The starting design is a 92-residue minibinder set against a DUF1579 domain-containing protein from a Flavobacteriales bacterium.

Target: MDDTLILPDRLDTCMLHGFVPALHAHYLVCFAGDELNTLELVDARTGARMDLPYTFENGFQGVAVSPGSEQVLFFSSYDIPSWEAWYDHRADLITYHLTPGKGLAGMRTGHTFETGRFSIEEVVWVDDRSVAMKVYFGDQPDEVNAEKYTYLRVLLP

Starting binder: MVEIKRKDLTYISTTYESDEEDNVKLDVYKTPDGRLVIFILMNDADKPFVPYNSENAVLANRKPGESKEEALERFGKYLDFFKNQIRLLRRR

Predicted structure:
């Protein structure tokens, strides 16, 4: 039962998408004009904020922390390529290395990369340096054609 | 981020924005300090509306001197953005 609401204290341009326990932070998706969005993290104790360094179109968002809390991966995935990568780019991913106990202040830049012609439905870490990705080409599969998902294993430095 | 207790909200109005494919209603509440909390309740046309929670609520901070009506009009400029975010959250 939700007796308490936890809402962005912004001029009505962000929505709460979740909470990342390993960072002790909320993550928000914020309007950035012309259907562009940004992703922002907010420390739950201090209110300190961190914007991820890219803008993206109305994409399906995900976050995954590695089993040892050594890395975090964020992705934004589209059925339609981003405006900068028309037809050649269907998802963005960024990783950060984490520092135990430091929350947002301990995040250190990892890697950014773009997928080619596939979109991402889910990312699950296999260990602290690799992920399994559930992906699709073309239109998002529904329950009756779930065999059209492809599963990839990706090493992350 | 701000914490708001549901018991402290005062109901103001409900507006329906439904079409043939989606049921959408906006329930507008006011905080004790005069800000608006807008619940964007969406579901398929044949399903009951989802319960209120932080993932379907927007806090509309007022600009200095802005009326309730002006704040709601400004919120309306972002409604498509918020509806899209709710659709994406439902996908999870």

The binder's first strand pairs with the target's strand at Leu5 and Leu7, and its helix lies across target Met15, His17, Phe31 and Phe60. All structures here are modeled, so read every effect on binding as a prediction. Each step alters the incumbent, the best design so far.

Q: Binder Leu89, on the helix, rests against target His17. Is predicted binding lower or higher after L89K?

A: Much higher, and this becomes the incumbent. Lys89 still packs on His17, while binder Glu55 gains target Leu16 and other contacts shift. Lysine plausibly suits this polar spot by combining a carbon stem with a charged tip.

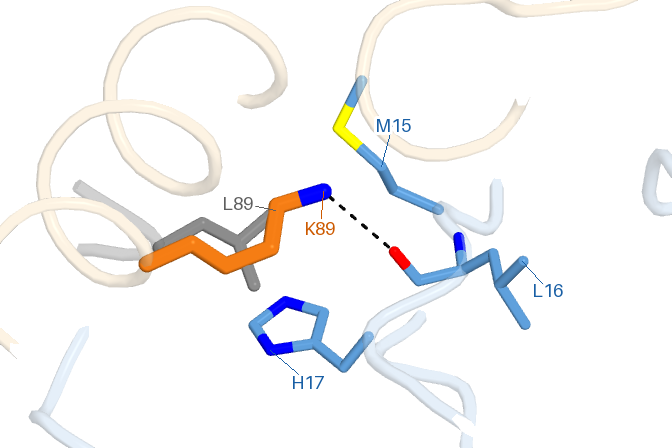
L89K beside target Met15, Leu16 and His17, with the old side chain gray, the new one orange and the target blue. The close-ups each come from a single predicted structure, whose polar contacts are dashed; the text counts only contacts that most of the models share.

Q: On the helix, Tyr78 touches target Thr13 and Phe31, and Phe81 covers target Val29, Cys30, Phe31 and Asn37. Suppose Y78I+F81S were introduced. What would happen to binding?

A: It would likely improve, and both changes are carried forward. Ile78 keeps the same partners, while Ser81 hydrogen-bonds to target Asn37 and Asn58. Binder Arg35 and Asn61 also engage target Asp9. Smaller side chains may let the helix settle better, though neither change can be credited alone.

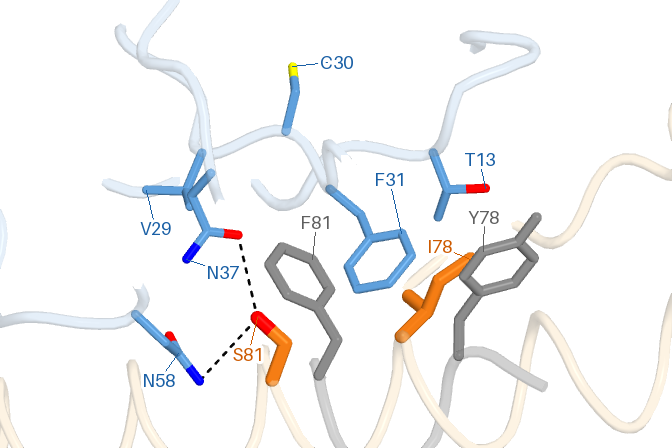
Y78I+F81S with target Thr13, Phe31, Asn37 and Asn58.

Q: Val2, in the first strand, pairs with target Leu7 and packs on Asp9; loop residue Asn53 grazes target Asp2 and Leu5. Does V2R+N53D improve predicted affinity?

A: No, it drops sharply. Arg2 keeps valine's contacts and Asp53 only brushes Leu5, but binder Arg35 loses its salt bridge to target Asp9, and nearby packing goes too. Either new charge could be unsettling this region.

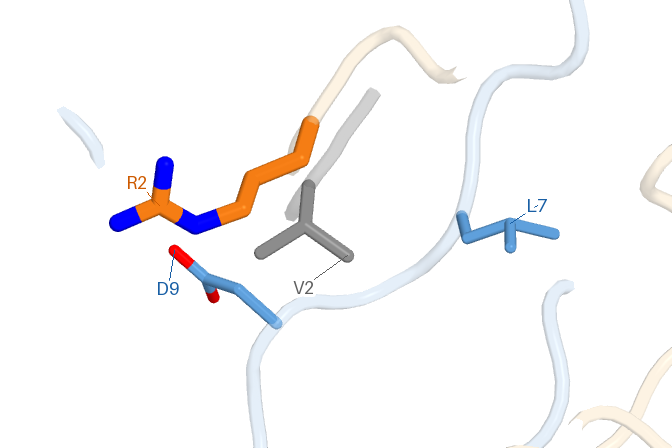
V2R with target Leu7 and Asp9.

Q: Ser54, in a binder loop, hydrogen-bonds to the backbone of target Ile6. Is predicted binding lower or higher after S54N?

A: Far lower. The variant has no reliable modeled placement, so its contacts cannot be read. The longer asparagine may fit poorly this close to the target's backbone.

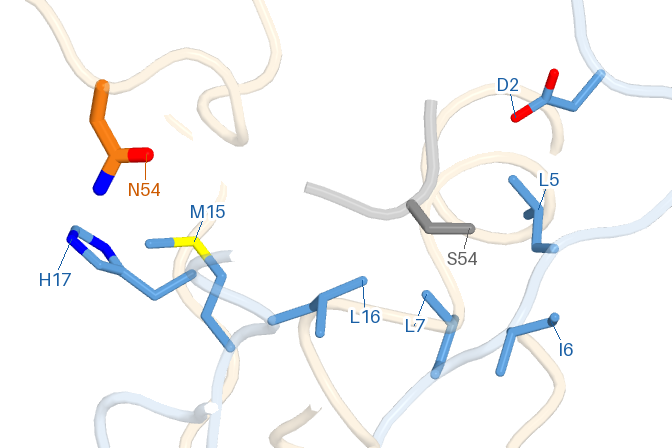
S54N, overlaid on the incumbent's pose, near target Leu5, Ile6 and Leu7.

Q: Helix residue Ile78 packs on target Thr13 and Phe31, while Ser81 bonds to target Asn37 and Asn58. What would I78Y+S81Y do to binding?

A: It would probably weaken it. Tyr78 keeps the same partners. Tyr81 packs on target Phe31, Glu35 and Asn58 and bonds to the Glu35 backbone, but serine's hydrogen bonds are gone, and binder Phe82 leaves target Val29. Two large rings may crowd the helix.

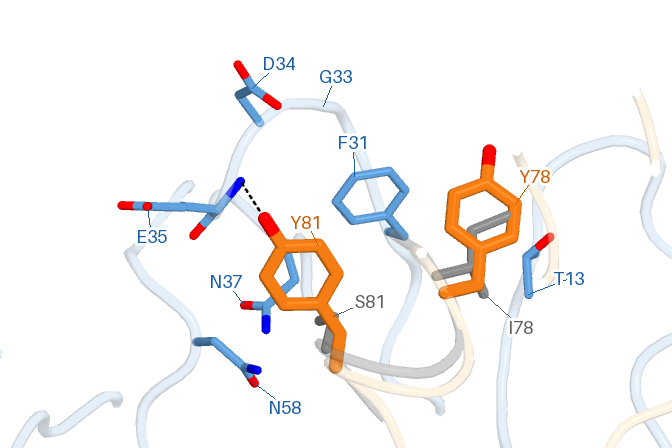
I78Y+S81Y with target Thr13, Phe31, Glu35 and Asn58.

Q: Could you tell me whether S81Y alone, replacing the serine that bonds to target Asn37 and Asn58, improves affinity?

A: No, predicted affinity drops. Tyr81 spreads over target Val29, Phe31, Glu35, Asn37 and Asn58, and keeps a hydrogen bond to Asn37. Broader contact does not help here, suggesting that a small polar side chain fits between the asparagines better than a ring.

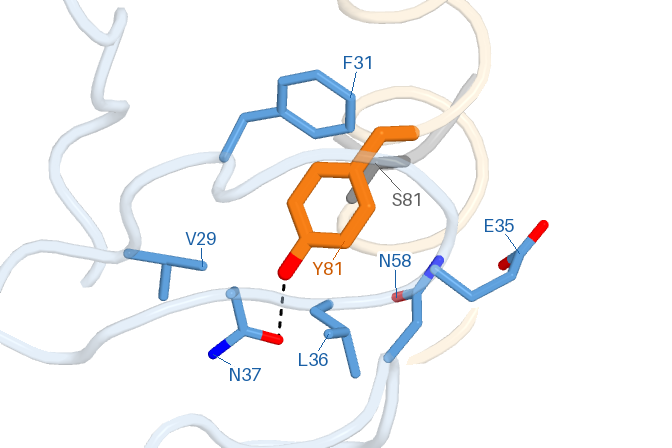
S81Y among target Val29, Phe31, Glu35, Asn37 and Asn58.

Q: Ser54 bonds to the backbone of target Ile6, and Ser81 to the two target asparagines. Is predicted binding lower or higher after S54N+S81Y?

A: Much lower. Asn54 retains the Ile6 bond, and Tyr81 bonds to Asn37 while packing on target Phe31 and Asn58. Each change was unfavorable alone, and since the Ile6 bond survives, the trouble at 54 may be size or shape.

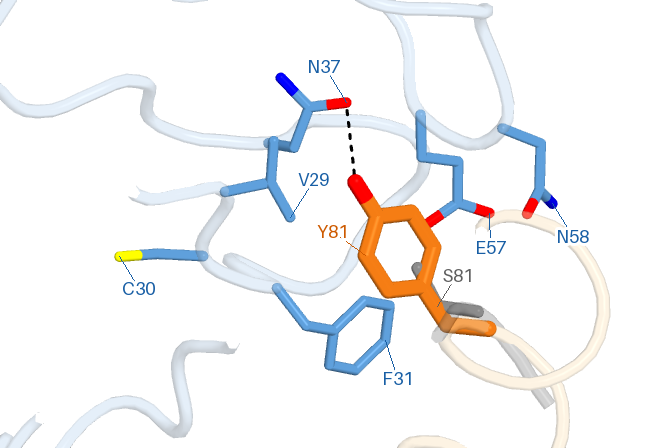
S81Y with target Phe31, Asn37 and Asn58.

Q: Leu88, late in the helix, lies on target Gly59 and Phe60. Suppose L88Y were introduced. How would binding respond?

A: It would probably weaken. Tyr88 keeps both contacts and adds a hydrogen bond to target Asp79. The contacts do not explain the loss, though a rigid ring may sit less comfortably here than leucine.

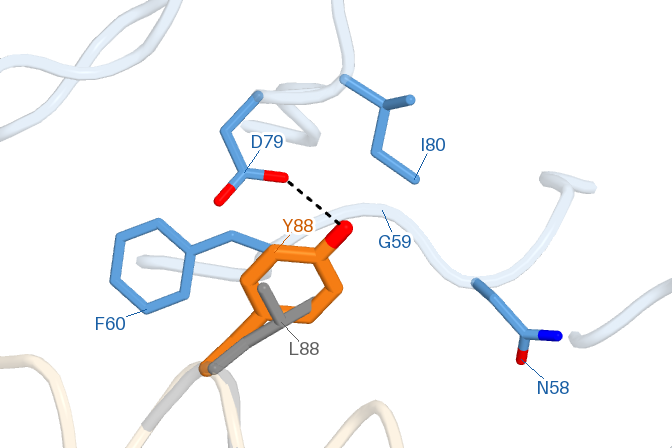
L88Y with target Gly59, Phe60 and Asp79.

Q: Ala57, in the binder's fifth strand, packs on target Leu7. Does A57P improve affinity?

A: No, it is predicted to fall. Pro57 still touches Leu7, but binder Ser54 loses its bond to target Ile6, and Glu55 comes off target Leu16. Proline's constrained backbone probably distorts the preceding loop.

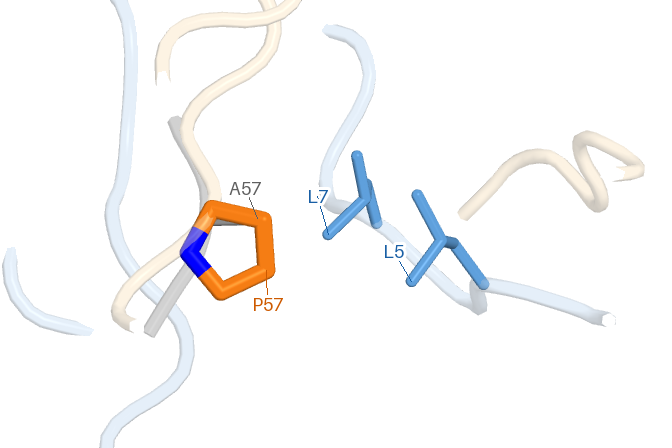
A57P beside target Leu5 and Leu7.

Q: Val58, in the same strand, only skims target Thr13 and Met15. Is modeled binding lower or higher after V58L?

A: Lower. Leu58 now packs on both residues, so the contacts offer no explanation. Valine's stronger preference for strands may matter more than the extra reach.

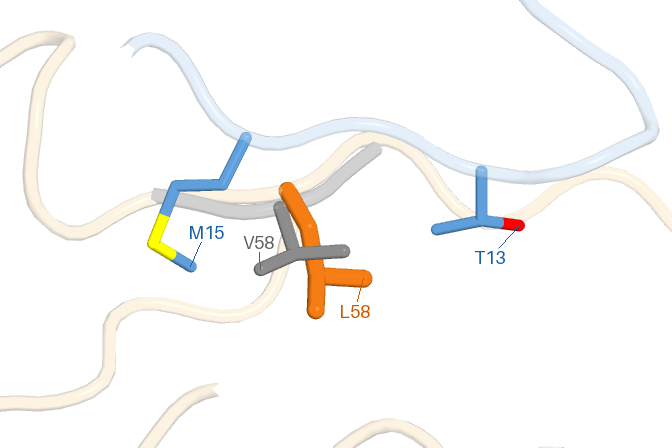
V58L with target Thr13 and Met15.

Q: Loop residue Asp19 has no lasting contact with the target, while Ile78 packs on target Thr13 and Phe31. What would become of binding with D19S+I78Y?

A: It would likely weaken greatly, and the model cannot place this variant with confidence. Tyrosine was present at 78 in earlier designs that did dock, so the loop change or the combination may be responsible.

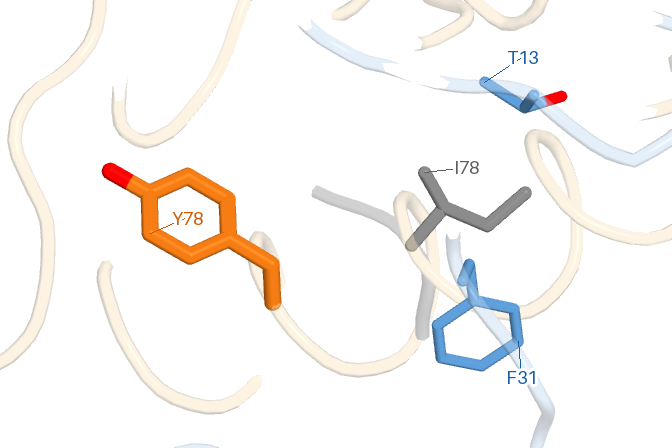
I78Y, overlaid on the incumbent's pose, with target Thr13 and Phe31.

Q: In one binder loop, Asn53 brushes target Asp2 and Leu5, and Glu55 packs on target Leu16. Does N53H+E55M raise predicted affinity?

A: No, it falls steeply. His53 makes no stable contact, and Met55 lies on target Met15 instead. Binder Ser54 loses its bond to target Ile6, and Ala57 leaves target Leu7. The loop appears to shift, though either change could be the cause.

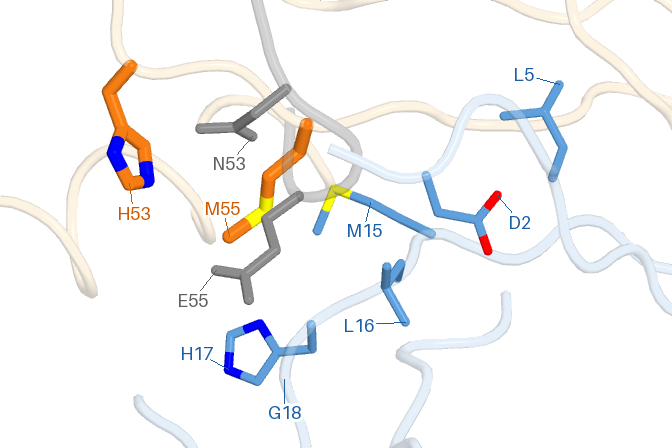
N53H+E55M near target Asp2, Leu5, Met15 and Leu16.

Q: Lys63, in a binder loop, forms a salt bridge with target Asp12. Is computed binding lower or higher after K63H?

A: Far lower, with no dependable docked arrangement. Histidine is shorter and mostly uncharged at neutral pH, so it probably cannot sustain the salt bridge.

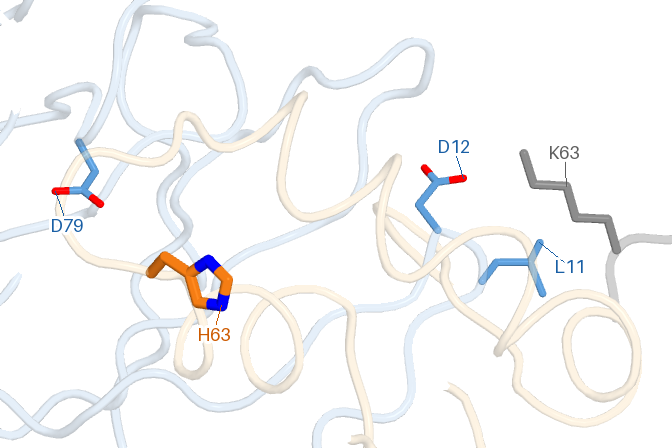
K63H, overlaid on the incumbent's pose, near target Leu11 and Asp12.

Q: Ser54 bonds to the backbone of target Ile6, and loop residue Arg62 lightly touches target Leu11. Suppose S54N+R62K were introduced. What would binding do?

A: It would probably weaken a great deal. Asn54 keeps the bond and packs on target Leu5 and Leu16, while Lys62 makes no lasting contact. S54N is the likelier cause, having fared as poorly alone; the lysine's share is unknown.

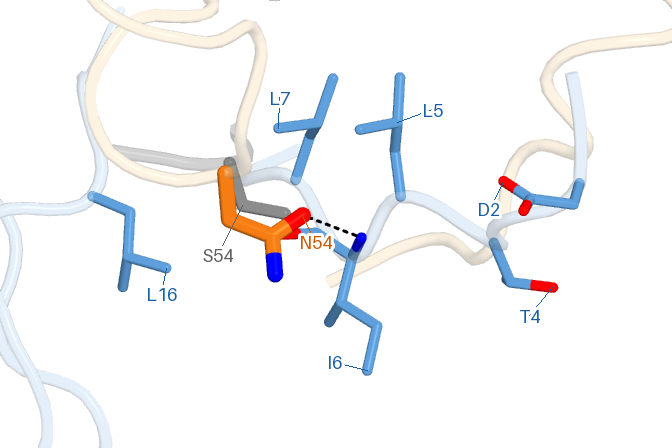
S54N with target Leu5, Ile6 and Leu16.

Q: Phe82, on the helix, packs on target Thr13, Cys14, Met15 and Val29. Does F82V improve affinity?

A: No, the prediction is a drop. Val82 touches just Met15 and Phe31 on the target, and several other contacts rearrange. Valine seems too small to cover this largely hydrophobic patch, and it is also less suited to a helix.

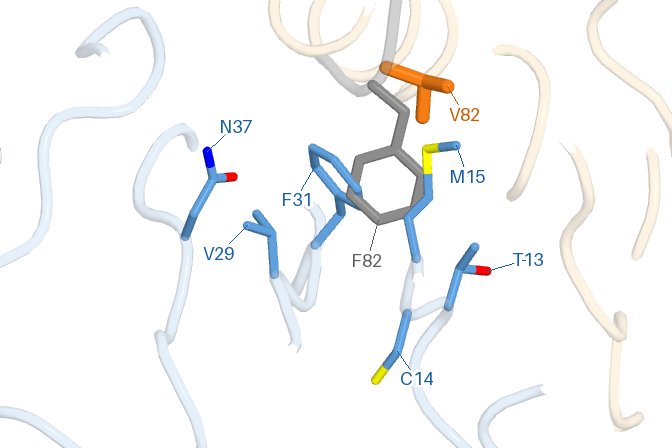
F82V with target Thr13, Cys14, Met15, Val29 and Phe31.

The best design overall carries Y78I+F81S+L89K. It is predicted to bind far better than the start, and its interface is modeled with confidence.

Final binder: MVEIKRKDLTYISTTYESDEEDNVKLDVYKTPDGRLVIFILMNDADKPFVPYNSENAVLANRKPGESKEEALERFGKILDSFKNQIRLKRRR

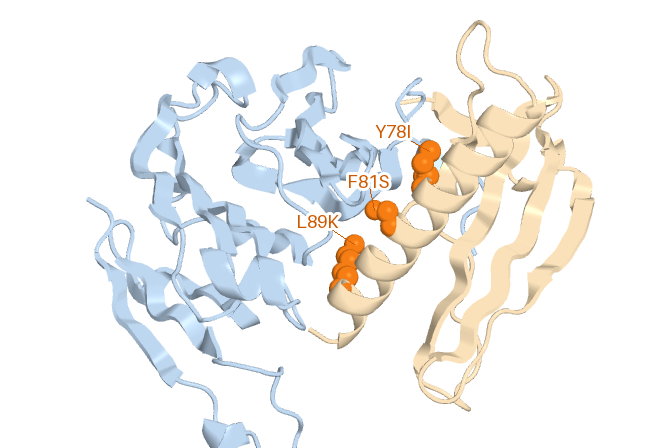
The final complex, with the target pale blue, the binder pale orange and the side chains that differ from the start as orange spheres.

The predictions favor a binder that pairs a strand with target Leu5 and Leu7, supported by hydrophobic Val37, Phe39, Ala57 and Leu59, with a compact serine at 54 bonding to the backbone of target Ile6. Positive side chains at binder positions 35 and 63 meet target Asp9 and Asp12.

Along the helix, they favor a large aromatic at 82 over target Met15 and Val29, leucine at 88 on target Phe60, and lysine at 89 by target His17. A small polar residue at 81 suits target Asn37 and Asn58, in company with isoleucine at 78.

They disfavor asparagine at 54, proline at 57, leucine at 58, histidine at 63, valine at 82 and tyrosine at 81 or 88. Added contact is not enough on this surface, where several larger side chains touch more of the target yet are predicted to bind less well.